# Designing a minibinder against a bacterial EthD family reductase

Target sequence: MIRLSVLYPATEGARFDKDYYMANHIPLCREKLGDALRGVSVAFGVSGAAPGSPAPYVCIAHLDFDSVESFQQAFMGAAPALGADLKNYSDIQAVVQVSEVA

Starting binder: QEEKERKRKEQEEKIEKFFEKKLRKFQELLKRLRRLAEQSSDTEKVAREIVLSLFLFLIEFIQDYTFLIDDLEKEQEQ

The predicted pose of the binder on its target:
Amino acid sequence: MIRLSVLYPATEGARFDKDYYMANHIPLCREKLGDALRGVSVAFGVSGAAPGSPAPYVCIAHLDFDSVESFQQAFMGAAPALGADLKNYSDIQAVVQVSEVA
Amino acid sequence: QEEKERKRKEQEEKIEKFFEKKLRKFQELLKRLRRLAEQSSDTEKVAREIVLSLFLFLIEFIQDYTFLIDDLEKEQEQ
């Protein structure tokens, strides 16, 4: 299982439209990535580990695929639409990581 | 008129700097991938790592370019 993680850093003045993301962007991901997308999880930041500290990320999303090849093939078709939608919910440069799920 | 021309030159410089930075990052990525290929005898592992690394570079590029274009469009609406 391959996991694409999209982490949106919490920065001062950053914009992240949670309602648009859940109502529009996530459904767009499901539509464009199709059956290759095995799982989606979205978590919104609440707090950091230190007392009173803010969450380091406003949003963390995980998209799961069976393999690197399945991920790459699905993303090639989806990338233009997903890329064009980024500005509609955020001005944050997300940190992106690919991981192997243990 | 002169203000309009100055703003246009500033946008052209932003675009140029963006591509210069991205090309420099790409050159560094290629150097790392060459070293990986030269140091490893596991050709399948190296091939998978190269393809994944190039793909992740593309994802980051799409994100950064989208925000650059959005910023430039907002400046033109002034």

All structures and binding outcomes here were computed, and none has been tested by experiment.

## The two ends of the second helix

The first step, V51T+L52I+F67L, was predicted to bind more tightly than the starting design. All three mutations lay in the binder's second helix. V51 had only grazed target Q72, whereas T51 rested against both Q72 and V68. I52 kept the leucine's contacts with target V68 and V98. Farther along, L67 held on to target L86 and D91 but traded S90 and I92 for Q93. Binder R48 also gained a salt bridge to target E100, and binder L56 and I59 reached target Q97 and L4, respectively. No single mutation could be credited, and all three were carried forward.

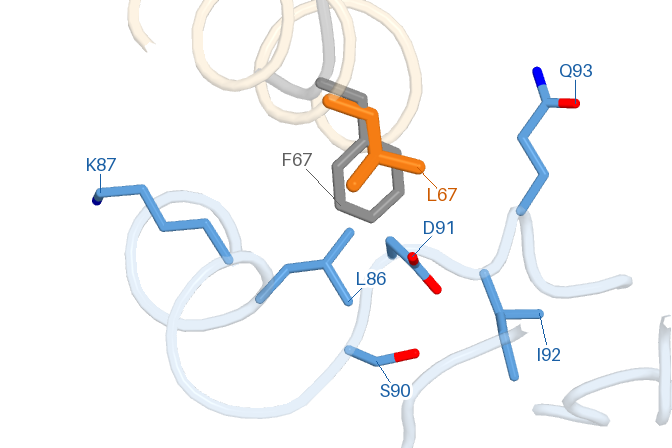
F67L beside target L86, D91 and Q93, with the old side chain gray, the new one orange and target residues blue. Throughout, dashed lines are the polar contacts of just the one model drawn; the discussion ignores those that don't recur across predictions.

## Positions away from the target

With K17E+L36R+K45R, predicted binding stayed about where it was. None of these positions touched the target steadily before or after, which may explain why even a charge reversal was tolerated. The mutations were not kept.

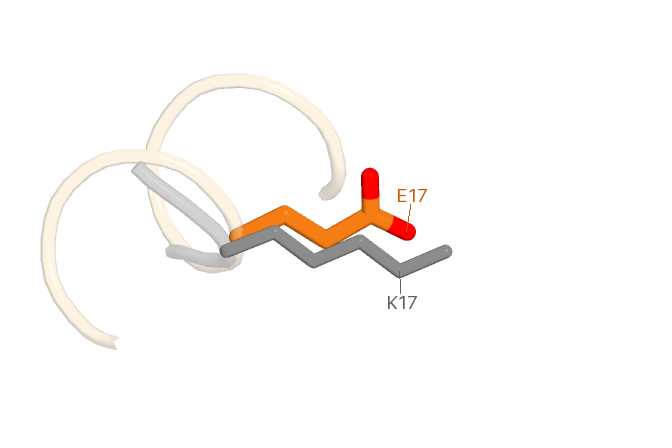
K17E, with no target residue close enough to draw.

Against the best design so far, E38R ranked lower for predicted binding. Neither side chain at this first-helix position had a steady target contact. Elsewhere, binder T66 gained target K87, but the R48 salt bridge disappeared, along with the contacts of binder T51 with target V68 and binder F55 with target F75. Any effect was presumably indirect, and E38 stayed.

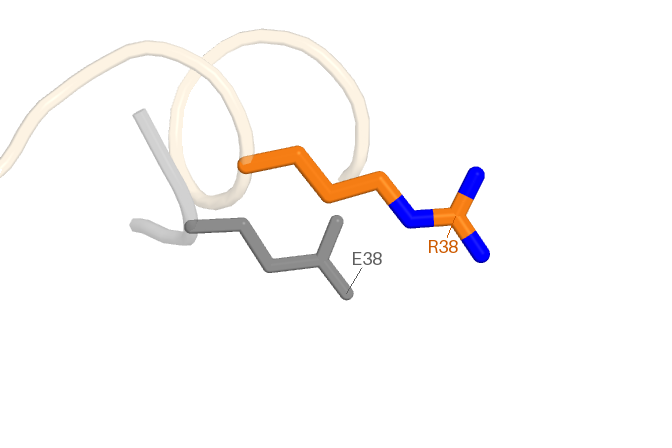
E38R, with no target residue near enough to show.

## The hydrophobic patch around target F71 and F75

R48K+F55V+L56N was a large predicted loss, and no reliable bound structure emerged. Binder R48 had paired with target E100, F55 had covered target F71, Q72, F75 and M76, and L56 had lain across target V96, Q97 and V98. Putting a polar asparagine against those valines was a plausible cause, but the step could not separate the mutations. It was dropped.

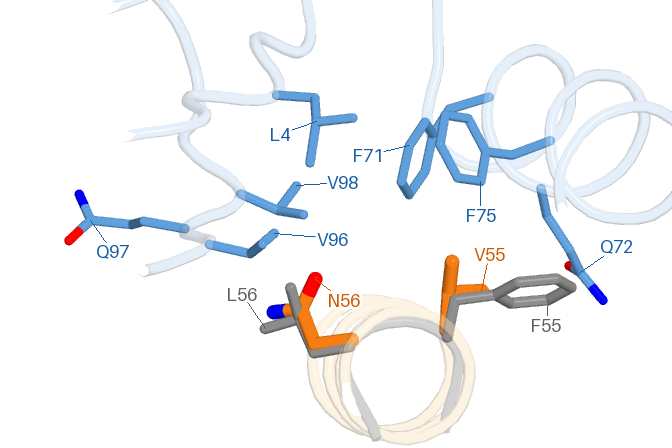
F55V and L56N near target F71, F75, V96 and V98.

F55V+D71K probably bound more tightly than the best design so far, according to the prediction. V55 kept target F71 and Q72 while giving up F75 and M76, and binder position 71 had no steady contact in either form. Binder L56 also lost target Q97, and I59 lost target V96. The contacts did not explain the gain, and both mutations were carried forward. Since valine was evidently acceptable at 55, suspicion for the previous step shifted toward R48K and L56N.

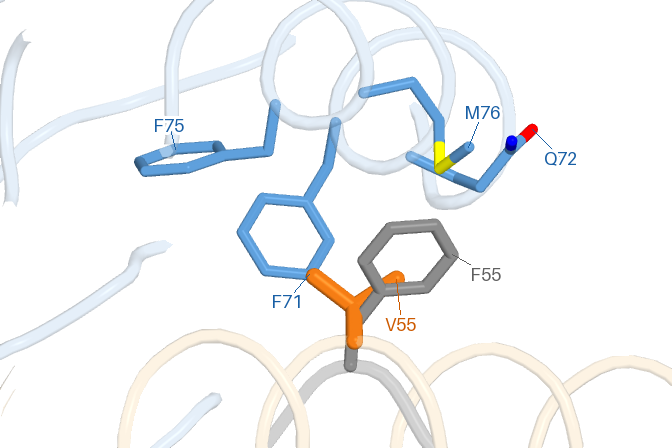
F55V beside target F71, Q72, F75 and M76.

With I59V, predicted binding got worse. The isoleucine had touched target L4 and F75, while valine, one carbon smaller, reached only F75. This hydrophobic spot seemed to need the longer side chain, so I59 stayed.

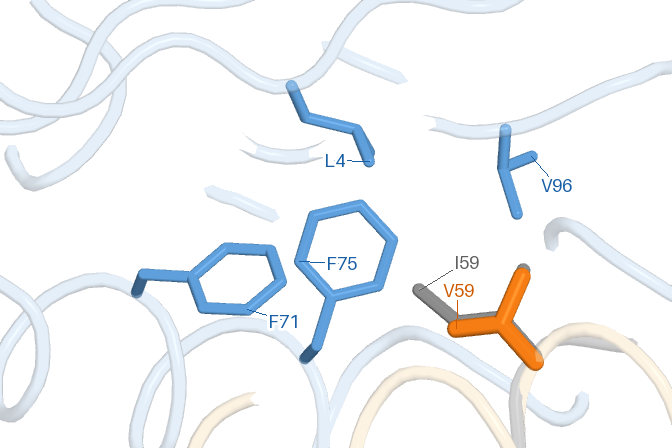
I59V among target L4, F71, F75 and V96.

## Target Q93 and the backbone near M76

Next to the best design so far, D64S+L67N ranked far lower for predicted binding. S64 still hydrogen-bonded to target Q93, but lacked the aspartate's charge and its packing against that residue. N67 merely brushed the stretch where leucine had sat against target L86, D91 and Q93. New contacts elsewhere, including binder I59 and E60 with target V96, evidently did not compensate. Losing either the carboxylate or the hydrophobic side chain could have been responsible, and neither mutation was kept.

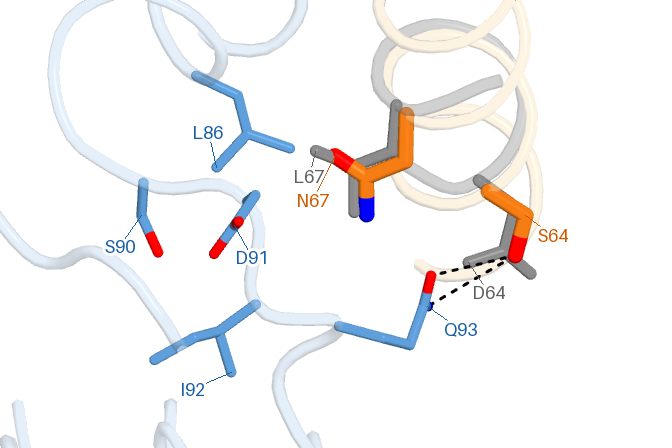
L67N and D64S beside target L86, D91 and Q93.

L58R was a predicted gain for binding. The leucine had hardly reached target A79. Arginine lay against target M76 and hydrogen-bonded to the backbone of F75 and M76, while binder E60 picked up target V96. A long side chain tipped with hydrogen-bond donors can reach exposed backbone carbonyls, which likely explained the benefit. R58 was carried forward.

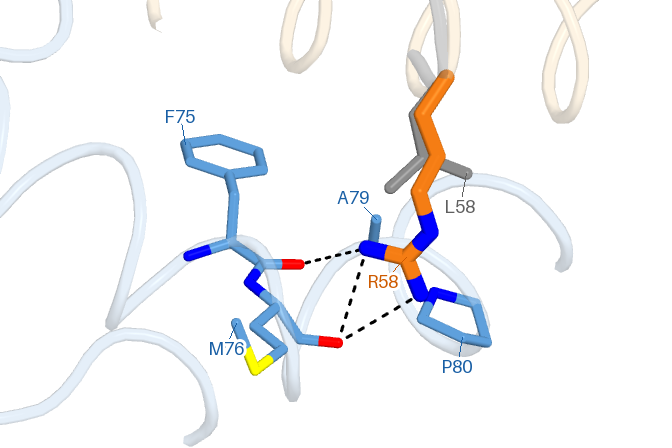
L58R beside target F75, M76, A79 and P80.

D64K was predicted to bind far more loosely than the best design so far. Lysine still touched target Q93, but the aspartate's hydrogen bond gave way to one involving backbone. Binder Q63 gained its own hydrogen bond to Q93. These modest shifts did not fully account for so large a drop, though they suggested a need for a short, negatively charged acceptor. D64 stayed.

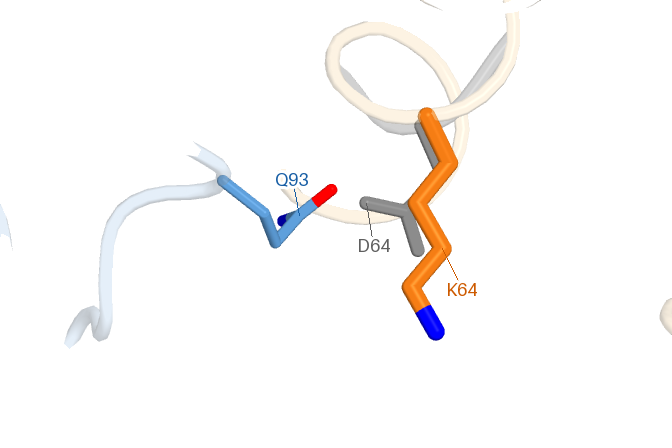
D64K beside target Q93.

## The target helix from A79 to K87

With I62L, predicted binding was essentially unchanged. The contact moved from target A79 and G83 to A79 and P80. These small residues seemed to accommodate either aliphatic shape, and I62 was retained.

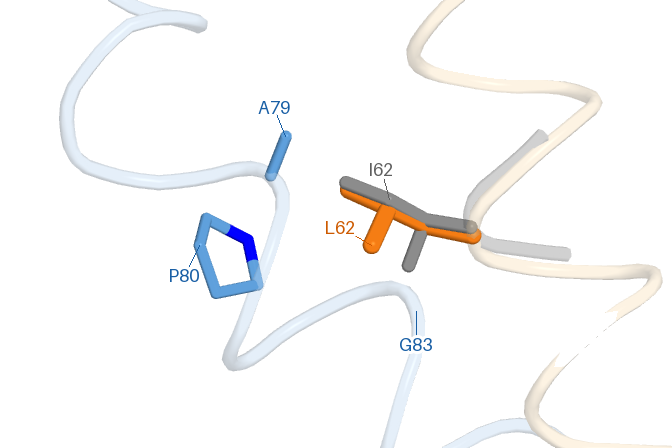
I62L beside target A79, P80 and G83.

The I52L+I62H variant ranked far below the best design so far in predicted binding. L52, the starting residue, kept target V68 and V98 and added F71. H62 touched target A79 and P80, as leucine had, but brought a polar ring to a nonpolar surface. Binder R58 also lost its hydrogen bond to the target F75 backbone, while gaining contact with A79. Histidine may have disturbed that neighboring arginine, although I52L could have contributed too. Both mutations were dropped.

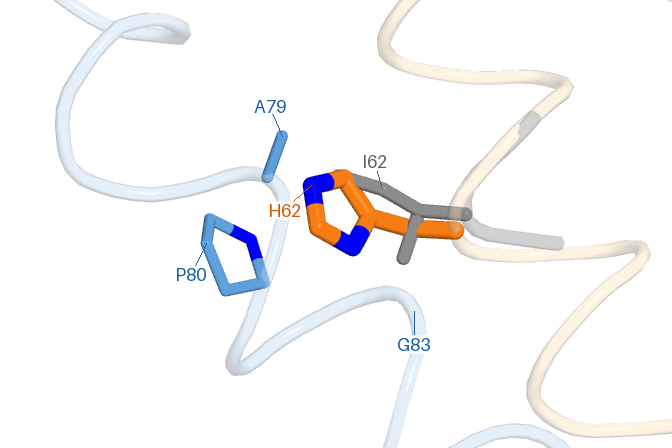
I62H beside target A79, P80 and G83.

## The first helix and the edge near target K87

E38R, tried again on the updated design, was a predicted loss. Position 38 still had no steady target contact, and this time no other contacts changed. The repeat suggested a real preference in the predictions that the contacts could not explain. E38 remained.

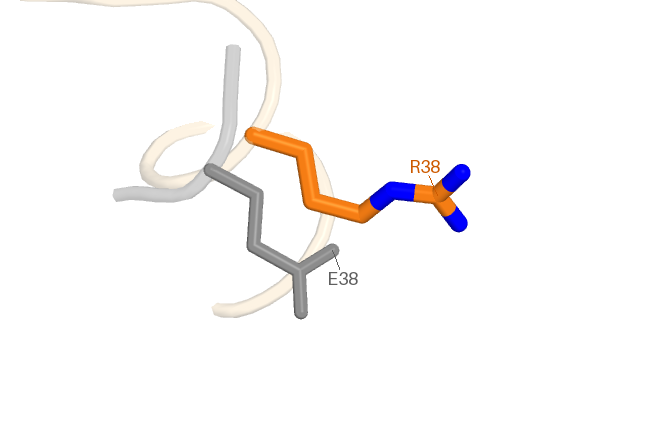
E38R, with no target residue within drawing range.

T66V was probably indistinguishable from the best design so far in predicted binding. Threonine had hydrogen-bonded to the backbone of target G83 and touched G83, A84 and K87. Valine, similar in shape but without the hydroxyl, kept only K87. That hydrogen bond thus appeared dispensable, though T66 stayed.

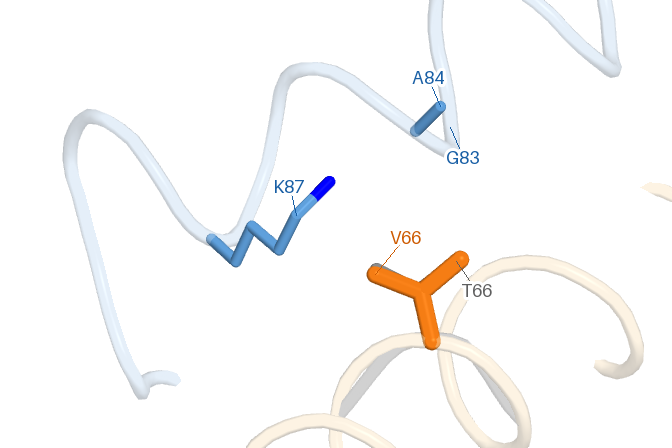
T66V beside target G83, A84 and K87.

With D70H, predicted binding held steady. Both side chains leaned on target K87, so a negative charge did not seem necessary there. A like-charge approach between binder K74 and target R15 also disappeared, without evident benefit. The mutation was not adopted.

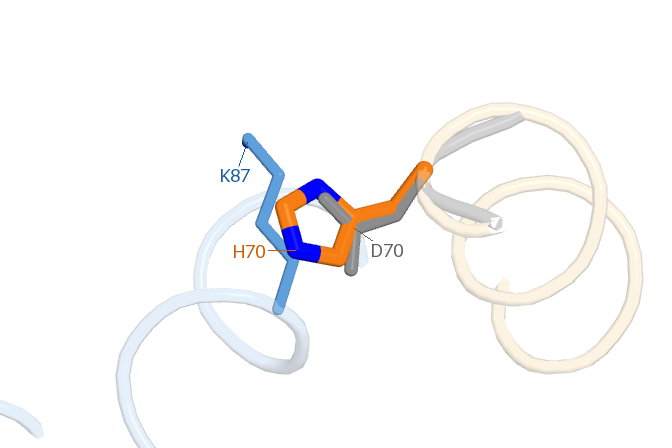
D70H beside target K87.

Compared with the best design so far, L36Y+R58Y+T66V ranked lower for predicted binding. Y58 touched target M76 and A79 and kept the hydrogen bond to the M76 backbone, but lost the one to F75. V66 only skimmed the target, and position 36 remained out of contact. Because T66V alone had been neutral, losing the arginine was the likeliest cause, though it was not isolated. None of the three was kept.

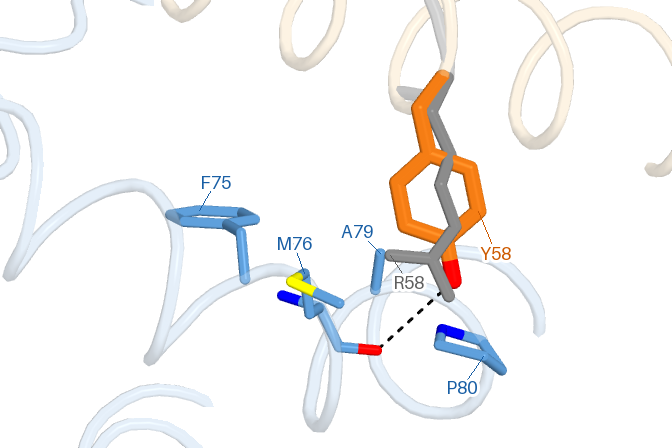
R58Y beside target F75, M76, A79 and P80.

E5K+L72N made no appreciable difference to predicted binding. Neither binder position had a steady target contact before or after, and the best design so far stood.

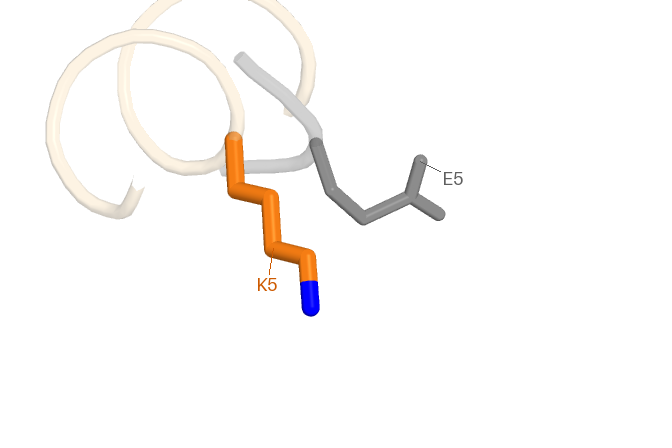
E5K, with no target residue close enough to appear.

## Around target Q93 and V96

E2L+E60T+D64K was predicted to be far looser than the best design so far. Position 2 made no steady contact, and T60 only grazed target V96, where glutamate had rested. K64 again exchanged the aspartate's hydrogen bond to target Q93 for one involving backbone. Binder Q63 gained a hydrogen bond to Q93 but lost its packing against target A94. D64K alone had caused a large drop, so it probably sufficed here too. The set was discarded.

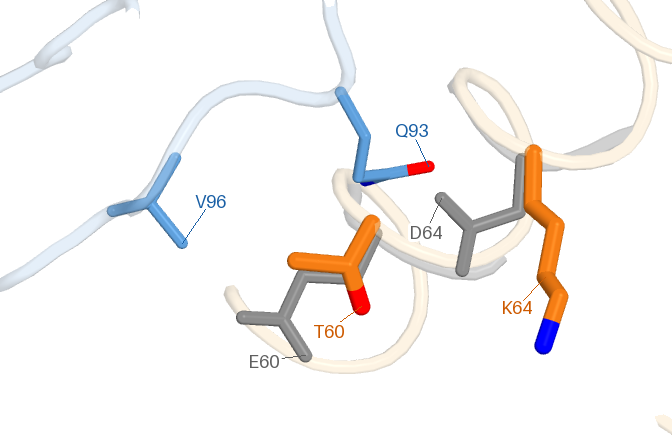
D64K and E60T beside target Q93 and V96.

With I59K+D64N+T66N, predicted binding got far worse, and no trustworthy complex was obtained. The mutations placed a charge where isoleucine had met target F75, removed the carboxylate facing target Q93, and replaced the threonine beside target G83. Earlier steps made positions 59 and 64 the stronger suspects, but their effects could not be separated. This set was also discarded.

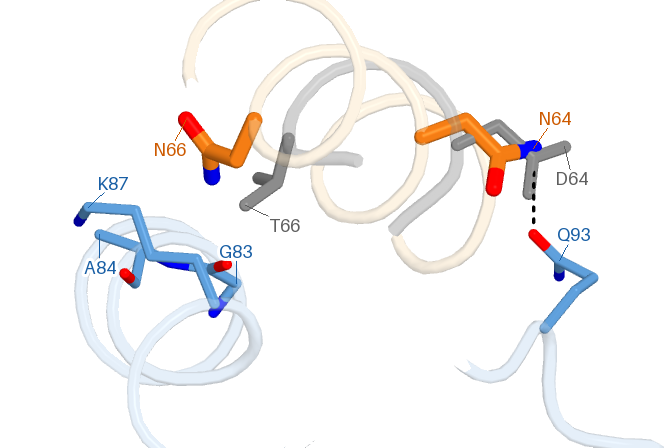
T66N and D64N beside target G83, A84, K87 and Q93.

## What the target wants from a binder

The best design overall carried V51T+L52I+F55V+L58R+F67L+D71K. It was predicted to bind far better than the start, with a confidently modelled interface.

Final binder: QEEKERKRKEQEEKIEKFFEKKLRKFQELLKRLRRLAEQSSDTEKVAREITISLVLFRIEFIQDYTLLIDKLEKEQEQ

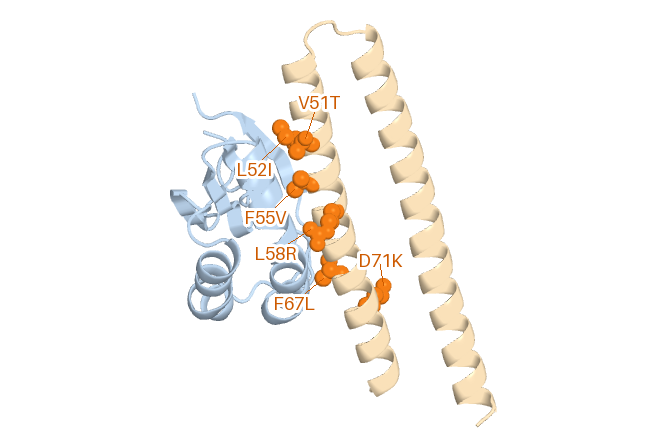
The final complex, with the target pale blue, the binder pale orange and side chains that differ from the start as orange spheres.

The predictions favored one helix laying aliphatic side chains along the target: binder I52 and L56 against target V68, V96 and V98, V55 against F71, I59 against F75, I62 against A79, and L67 against L86. Isoleucine did better than valine at 59, leucine served equally at 62, and an aromatic ring was unnecessary at 55 and 67.

Among polar residues, the predictions most clearly favored binder R58, reaching the backbone of target F75 and M76, and D64, facing target Q93. Every variant that replaced D64 fared far worse. The salt bridge from binder R48 to target E100 and the hydrogen bond from binder Q63 to the target A94 backbone were also present, though neither was tested alone.

Binder positions 66 and 70 and most of the noncontacting surface tried appeared tolerant. The predictions argued against D64K and E38R. They also argued against polar or charged residues at 56, 59, 62 and 67, although that evidence came only from combined mutations.